Interviewer: The target is an archaeal protein containing a DUF211 domain. Its binding site combines exposed strands with neighbouring helices and loops.

The target sequence is: MSKRSSANIRKLVLDVLKPHSPTLPEFAAKLGAVPGVSGANVTLIEIDKDTETVKVTVEGELDYGKIRAVIEEWGGVIHSVDEVSTGSFKSGDSSSKEKRSRLRTQEDKD

The starting minibinder, 71 residues long, is: MVDDKEVELVFRFKGGVRIIFNAESPDEFLNDMLAVIEIFEMDGSPVAKELQKLYKKYRRLFDYMRALENQ

Predicted complex (target, then binder):
């Protein structure tokens, strides 16, 4: 039986509102433990009295539902999905990923 | 050059949302679009509806191009 919904999602950038606990390193560790995640970064954007706004960047072979579930388990709320990247992993060497861009097109819905 | 079969398509939406597709075929691109639509549907974002319009547009375009190839 083939897997479909999470096959090609490689990167997510999320705007997340979270409580002060868990700390940023702990939150990143929880995200990094999700199956398929090869890298997680949590960057502080703003600290308020009861909450923090963070930019969450995850990379790997991602399942958004699982990532969202972990964020919510630890008290986070996804404010927005700011970036989604898909792709086939073709280089055979992960260190050369920045070389794959050849042609760009843009559509703007304004 | 696009003849190398590595195509990066970047869509930018109002509010700064970026969606980047790196598909090796039209069928892979369309399947990837469906996965991304699901993400934005779960998030409750209006981007999902805009992506659905684009999906139908590209699906129709690819079907048309295949029909021309078979003439």
């Amino acid at each position: 039986m083939s897997k479909r919904s999470s096959a090609n999602i490689r990167k997510l950038v999320l705007d997340v509102l979270k409580p002060h606990s868990p700390t940023l390193p702990e939150f990143a560790a929880k995200l990094g433990a999700v199956p398929g995640v090869s890298g997680a970064n949590v960057t502080l954007i703003e600290i308020d009295k009861d909450t923090e706004t963070v930019k969450v960047t995850v990379e790997g072979e991602l399942d958004y539902g699982k990532i969202r579930a972990v964020i919510e388990e630890w008290g986070g709320v996804i404010h927005s999905v700011d970036e989604v990247s898909t792709g086939s992993f073709k280089s055979g060497d992960s260190s050369s990923k920045e070389k794959r861009s050849r042609l760009r097109t843009q559509e703007d819905k304004d | 050059m696009v003849d190398d079969k590595e195509v990066e398509l970047v869509f930018r939406f109002k509010g700064g949302v970026r969606i980047i597709f790196n598909a090796e075929s039209p069928d892979e691109f369309l399947n990837d679009m469906l996965a991304v639509i699901e993400i934005f549907e779960m998030d409750g974002s209006p981007v999902a509806k805009e992506l659905q319009k684009l999906y139908k547009k590209y699906r129709r375009l690819f079907d048309y191009m295949r029909a021309l190839e078979n003439q």

How do they fit together?

Designer: All structures and binding changes here are computed predictions, with nothing measured in a lab. The binder's second strand pairs with the target's backbone from D82 to S88, and its first strand lies along the target's tail. Its first helix covers a hydrophobic patch of target I9, Y64, V81 and V84. Each variant is compared with its parent, the best design so far.

Interviewer: How does the binder swap E50D affect recognition of the target?

Designer: Predicted recognition is essentially the same. This second-helix position only grazes target K109 with either acidic side chain, so shortening it changes little. A tie leaves the parent in place.

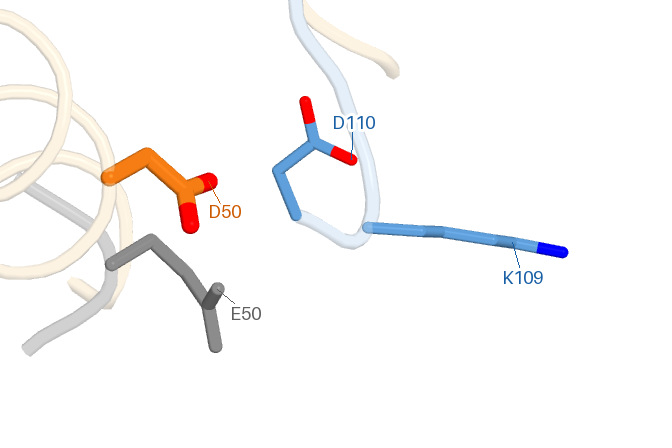
E50D, with the old side chain gray, the new one orange, and target K109 and D110 blue. Only one of the repeated predictions is pictured each time, with dashes for its possible hydrogen bonds; the text counts only contacts that most of the models share.

Interviewer: Would G16K, A35T and F40W together make the binder better?

Designer: Probably not; the prediction is worse. On the binder's second strand, K16 hardly reaches target D82. On its first helix, T35 gains packing against target A7 and I9, while W40 keeps target V81 and V84. The pose shifts, and binder V36 loses target V84. Tryptophan may be too bulky, but no single swap can be blamed.

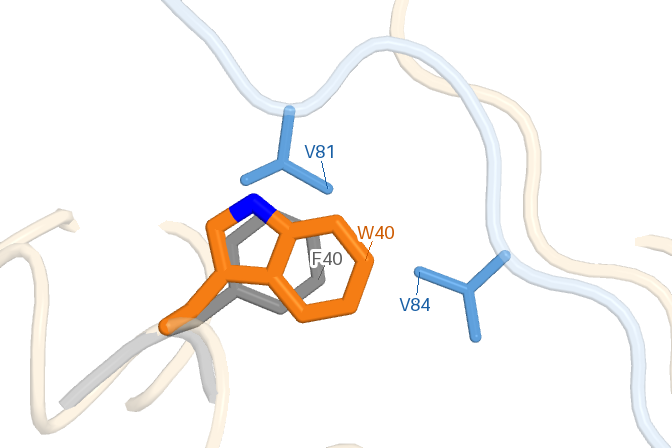
F40W beside target V81 and V84, with the old binder laid onto the new pose.

Interviewer: Can I order E6Q without worrying about losing binding?

Designer: Yes, binding is expected to hold steady. The first-strand glutamate only brushes target R100, and the neutral glutamine rests against target F89 instead. Binder N22 loses its backbone pairing with target S88, so the small changes may cancel.

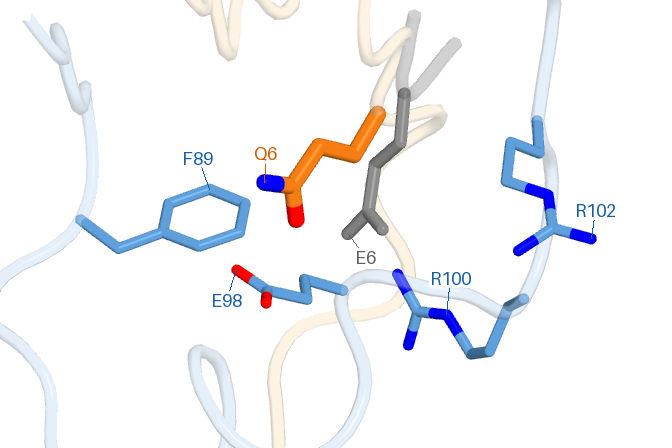
E6Q with target F89, E98, R100 and R102.

Interviewer: Would the V10H, F21S and Y58D variant bind more weakly than the parent, or more strongly?

Designer: Far more weakly, the prediction says. Binder F21, on the second strand, trades packing against target T86 for a serine hydrogen bond. First-strand position 10 loses its light touch on the target's tail, and second-helix position 58 has no stable contact either way. Losing two aromatic rings might undermine the binder's own core, though the swaps aren't separated.

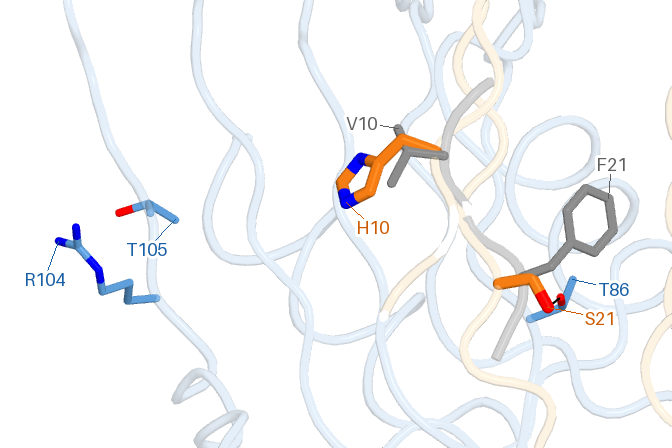
V10H and F21S with target T86, R104 and T105.

Interviewer: I'm deciding whether to order E38L. Does it bind better or worse?

Designer: Neither; modelled binding is about the same. The first-helix glutamate skims target S5, and leucine finds no lasting partner, so its hydrophobic surface seems to go unused.

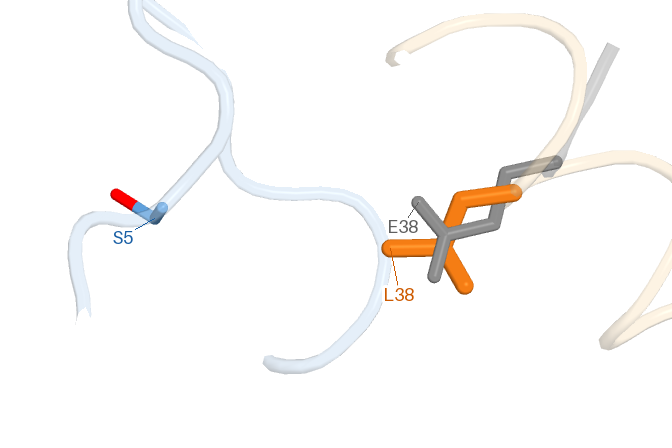
E38L near target S5.

Interviewer: Could K14R, I39Y and Y58N boost affinity?

Designer: No, predicted binding falls sharply. In the parent, binder K14 lies against target D110, and binder I39 nestles among target I9, Y64 and V81. The variant cannot be placed reliably, so there are no new contacts to interpret. Tyrosine might overfill that patch, but either other swap could contribute.

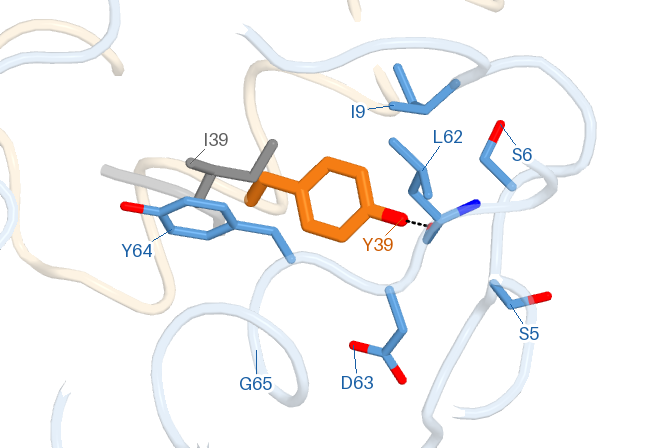
I39Y with target residues including I9, Y64 and G65.

Interviewer: What do V17Y, I20Q and D43Y do to recognition?

Designer: It looks essentially unchanged in the prediction. On the binder's second strand, Y17 leans on target V81 and D82, while Q20 keeps the backbone pairing but stops packing against target E83. First-helix Y43 adds target I78, S80 and a hydrogen bond to V81's backbone. However, the pose shifts, separating binder V36 from target V84 and binder I39 from target I9, which may offset the gains.

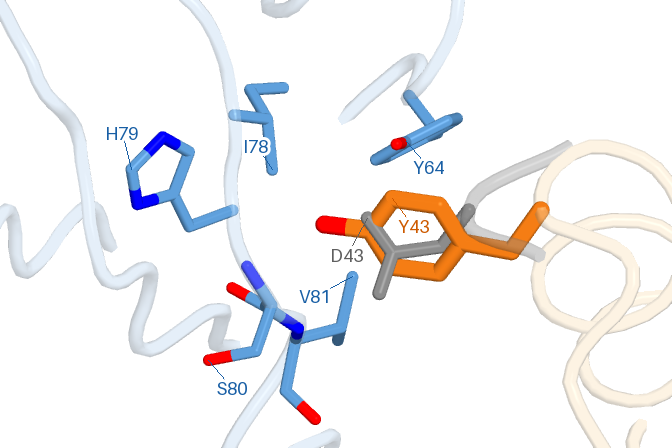
D43Y with target Y64, I78, H79, S80 and V81.

Interviewer: Would V2M make the binder better?

Designer: Probably not; computed binding is unchanged. This loop position near the binder's N-terminus makes no consistent target contact as valine or methionine.

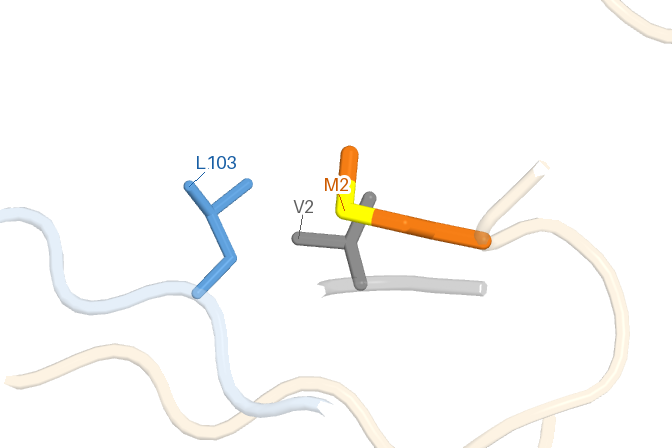
V2M with target L103.

Interviewer: Can I order I19V, A35L and F40Y without losing binding?

Designer: Yes, binding is predicted to improve, and this variant becomes the parent. Binder Y40 keeps a ring against target V81 and V84 and adds a hydrogen bond to V81's backbone. Tyrosine suits a strand edge, where greasy side chains lie beside polar backbone groups. Binder V19 still only grazes target V84, and binder L35 lightly touches target S5, N8 and I9. The credit belongs to the three together.

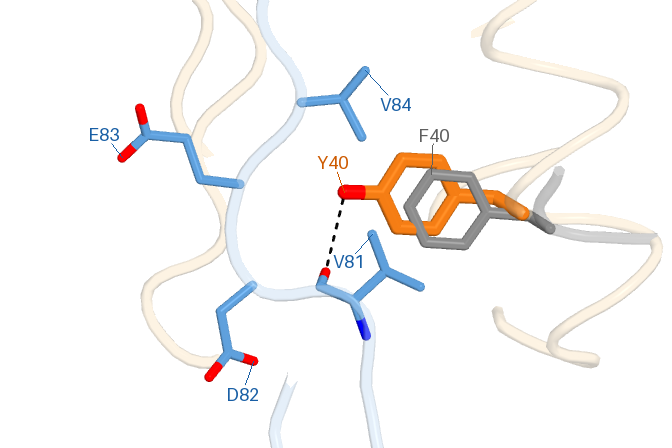
F40Y with target V81, D82, E83 and V84.

Interviewer: Would I39N bind more weakly than this parent, or more strongly?

Designer: Far more weakly, by prediction. Isoleucine spans target I9, Y64 and V81, whereas asparagine keeps only Y64. Binder D43 leaves target V81 for polar contacts with target Y64 and R68, without rescuing the variant. The patch appears to need a hydrophobic side chain here, since burying an amide costs it its bonds to water.

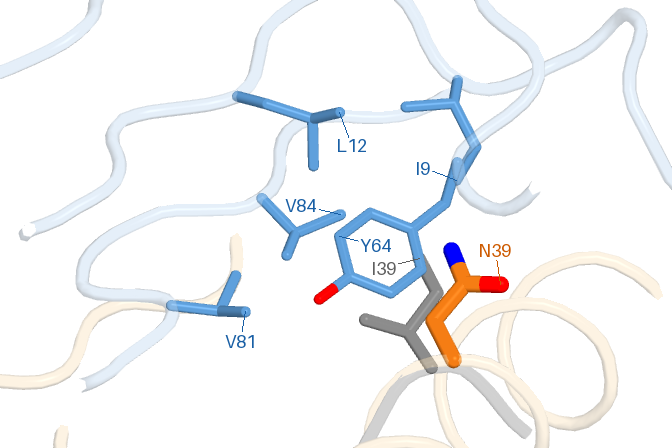
I39N with target I9, L12, Y64, V81 and V84.

Interviewer: I'm considering E6Q on the current parent. Better or worse?

Designer: Neither; predicted binding is again about level. Glutamine exchanges faint contacts with target K99, R100 and S101 for packing against F89, which once more brings no clear benefit.

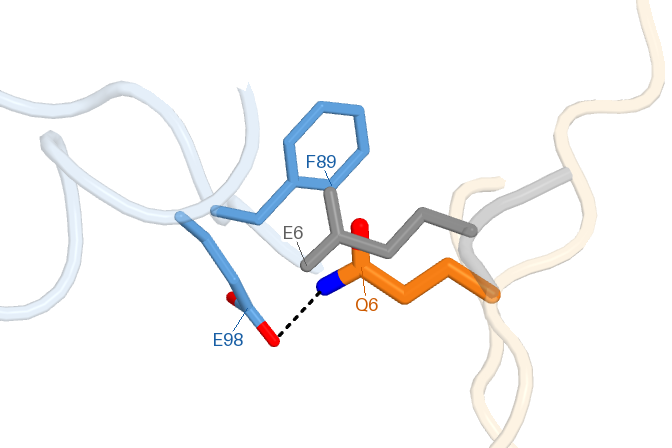
E6Q near target F89 and E98, with the old binder laid onto the new pose.

Interviewer: Could D43A boost affinity?

Designer: Yes, predicted binding rises, and the swap is carried forward. The first-helix aspartate presses against target V81, while alanine only brushes target Y64, R68 and V81. The gain may come from removing a charge beside a hydrophobic surface without adding bulk. Tyrosine also removes that charge and shows no gain, but it is much larger and comes with other swaps.

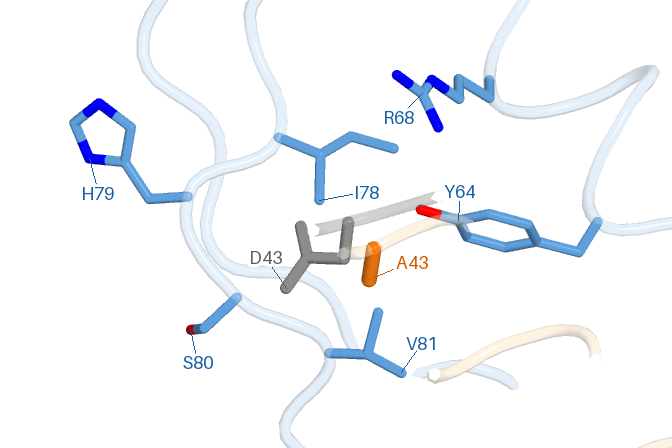
D43A with target residues including Y64, R68 and V81.

Interviewer: Can you help me understand how D32Q affects recognition?

Designer: Modelled recognition stays much the same. The first-helix aspartate hydrogen-bonds to target N8 and T86, and glutamine keeps only T86. Binder E28 also loses its bond to target N8, while binder I39 gains target V84. The bonds to N8 seem dispensable here.

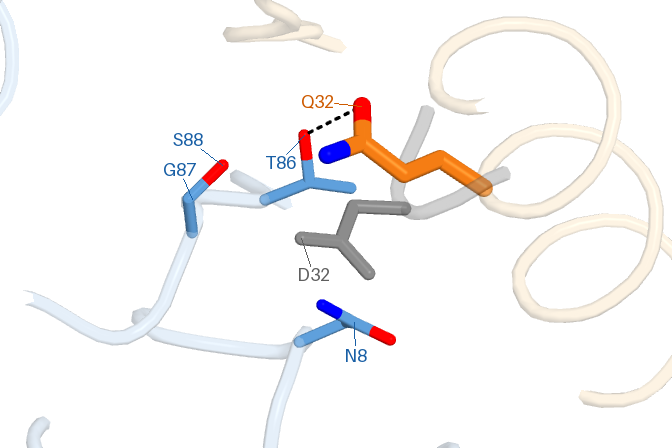
D32Q with target N8, T86, G87 and S88.

Interviewer: Would L9A make the binder better?

Designer: Probably, yes; the prediction improves, making this the parent. On the first strand, leucine grazes target L103 and alanine grazes target T105, which explains little. Nearby, though, binder D4 and K5 gain hydrogen bonds to target R100 and S101, while binder N22 loses one to target T86. A smaller side chain may let the target's tail settle alongside the strand.

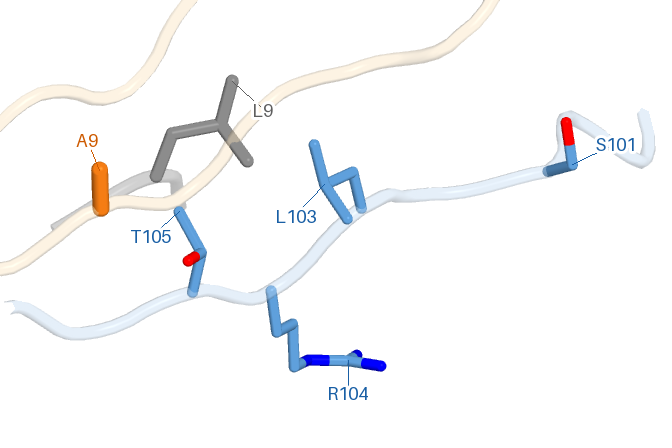
L9A with target S101, L103, R104 and T105.

Interviewer: Can I order K5M without sacrificing binding?

Designer: Yes, predicted binding holds. This loop lysine touches and hydrogen-bonds to target S101. Methionine loses the bond but spreads across target S101, R102 and L103, apparently an even trade.

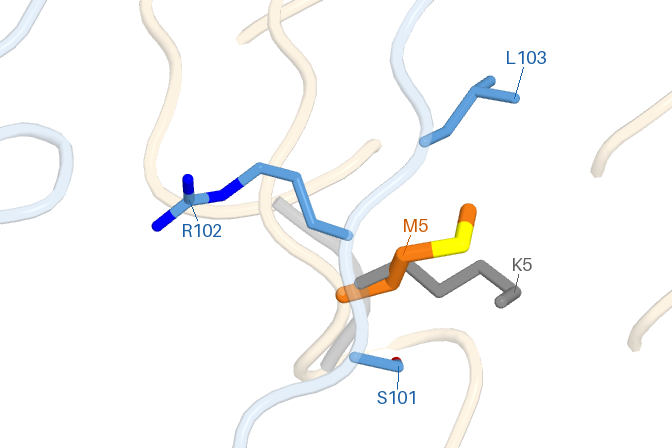
K5M with target S101, R102 and L103.

Interviewer: Would R12H bind more weakly or more strongly?

Designer: Probably neither; the predictions are roughly equal. Both first-strand residues pair with the backbone of target E107 and K109 and rest against D108. Those hydrogen bonds use main-chain atoms, which may explain the tolerance.

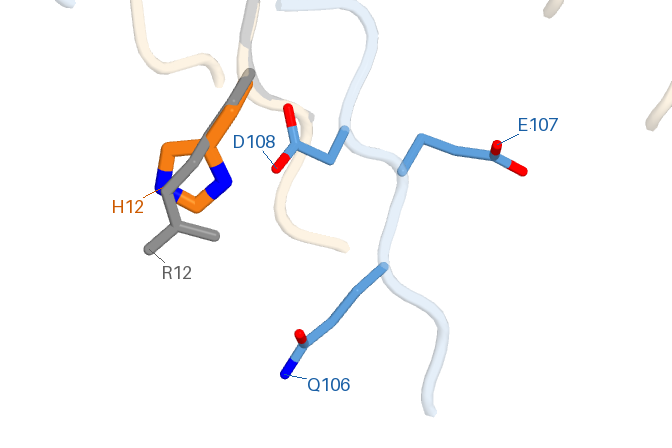
R12H with target Q106, E107 and D108.

Interviewer: I'm weighing up Y40L. Does it bind better or worse than the parent?

Designer: Neither; it is computed to be about the same. Leucine stays against target V81 but gives up V84 and the hydrogen bond to the target's backbone. That bond therefore looks optional in this parent, a reason for caution about crediting tyrosine alone for the earlier gain.

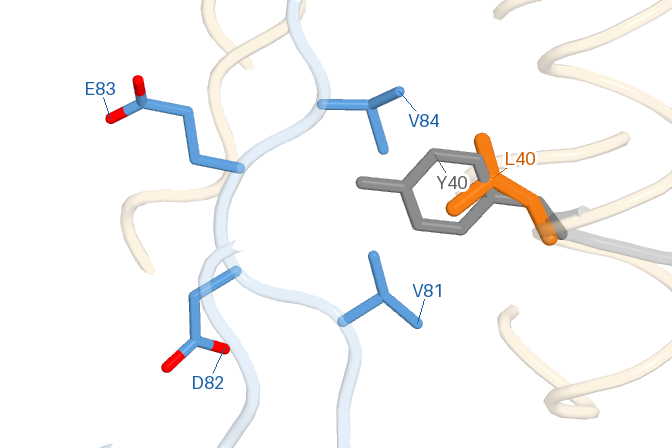
Y40L with target V81, D82, E83 and V84.

Interviewer: Could E8D, V10E and V36A boost affinity?

Designer: No, binding is expected to stay level. On the binder's first strand, D8 keeps the salt bridge to target R102 but loses R104, and positions 8 and 10 both retain their backbone pairing. First-helix A36 withdraws from target V84 as binder I39 picks it up, perhaps compensating.

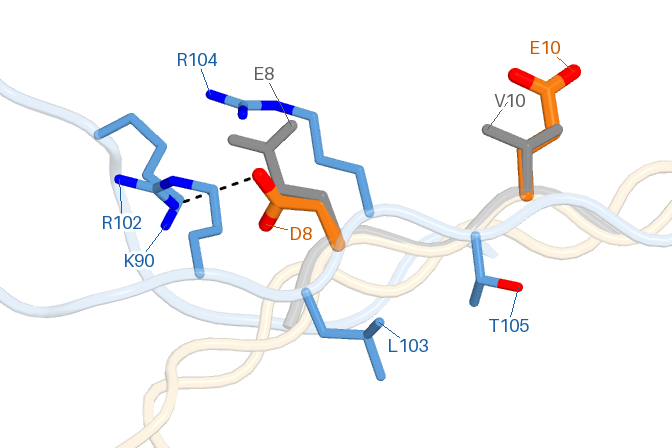
E8D and V10E with target K90, R102, L103, R104 and T105.

Interviewer: And how does E8D alone affect recognition?

Designer: Predicted recognition is essentially the same. The shorter acid again bridges to target R102 without reaching R104, and stays paired with target L103 and T105. Binder K5 adds packing against target R102 and L103. One salt bridge seems sufficient here.

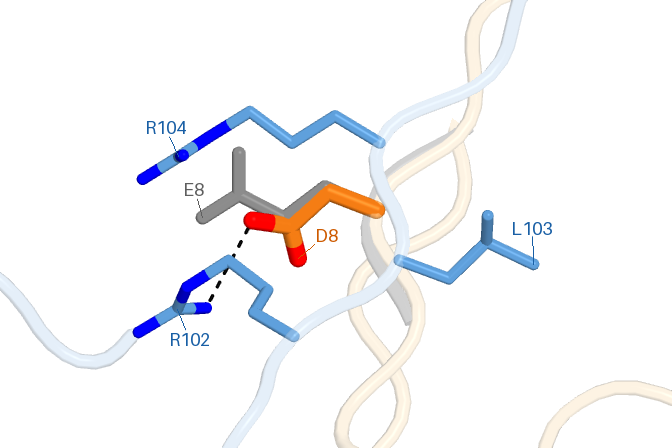
E8D with target R102, L103 and R104.

Interviewer: Which design comes out best overall?

Designer: The one carrying L9A, I19V, A35L, F40Y and D43A. It is predicted to bind far better than the start, with a confidently modelled interface.

Its sequence is: MVDDKEVEAVFRFKGGVRVIFNAESPDEFLNDMLLVIEIYEMAGSPVAKELQKLYKKYRRLFDYMRALENQ

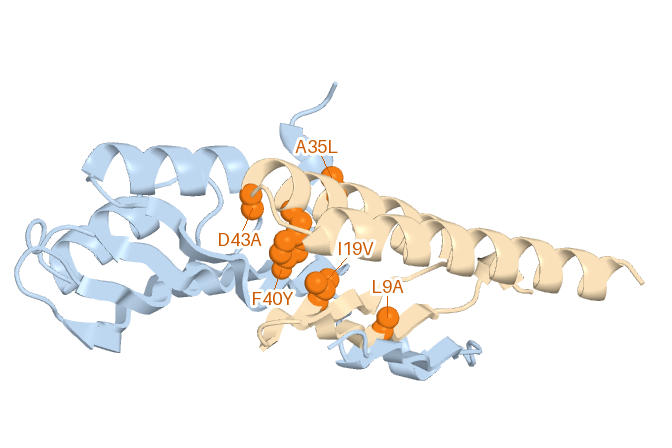
The whole final complex, with the target pale blue, the binder pale orange and side chains that differ from the start as orange spheres.

Interviewer: So what does this target want from a binder?

Designer: The predictions favor two paired strands and a hydrophobic helix face. Binder positions 18, 20 and 22 pair with the target between D82 and S88, while positions 6, 8, 10 and 12 pair with its tail from S101 to K109. Several of these tolerate new side chains. Acids at binder positions 6 and 8 complement the target's arginines, though not every salt bridge is needed, and alanine is favored over leucine at 9.

On the binder's first helix, the clearest preference is hydrophobic I39 against target I9, Y64 and V81. Around it, the best design has leucine at 35, tyrosine at 40, where leucine also serves, and small, uncharged alanine at 43. The predictions argue against a polar residue at 39 or aspartate at 43. More tentatively, since those swaps come in groups, they discourage large rings at 39, tryptophan at 40, and stripping the aromatic side chains from binder F21 and Y58.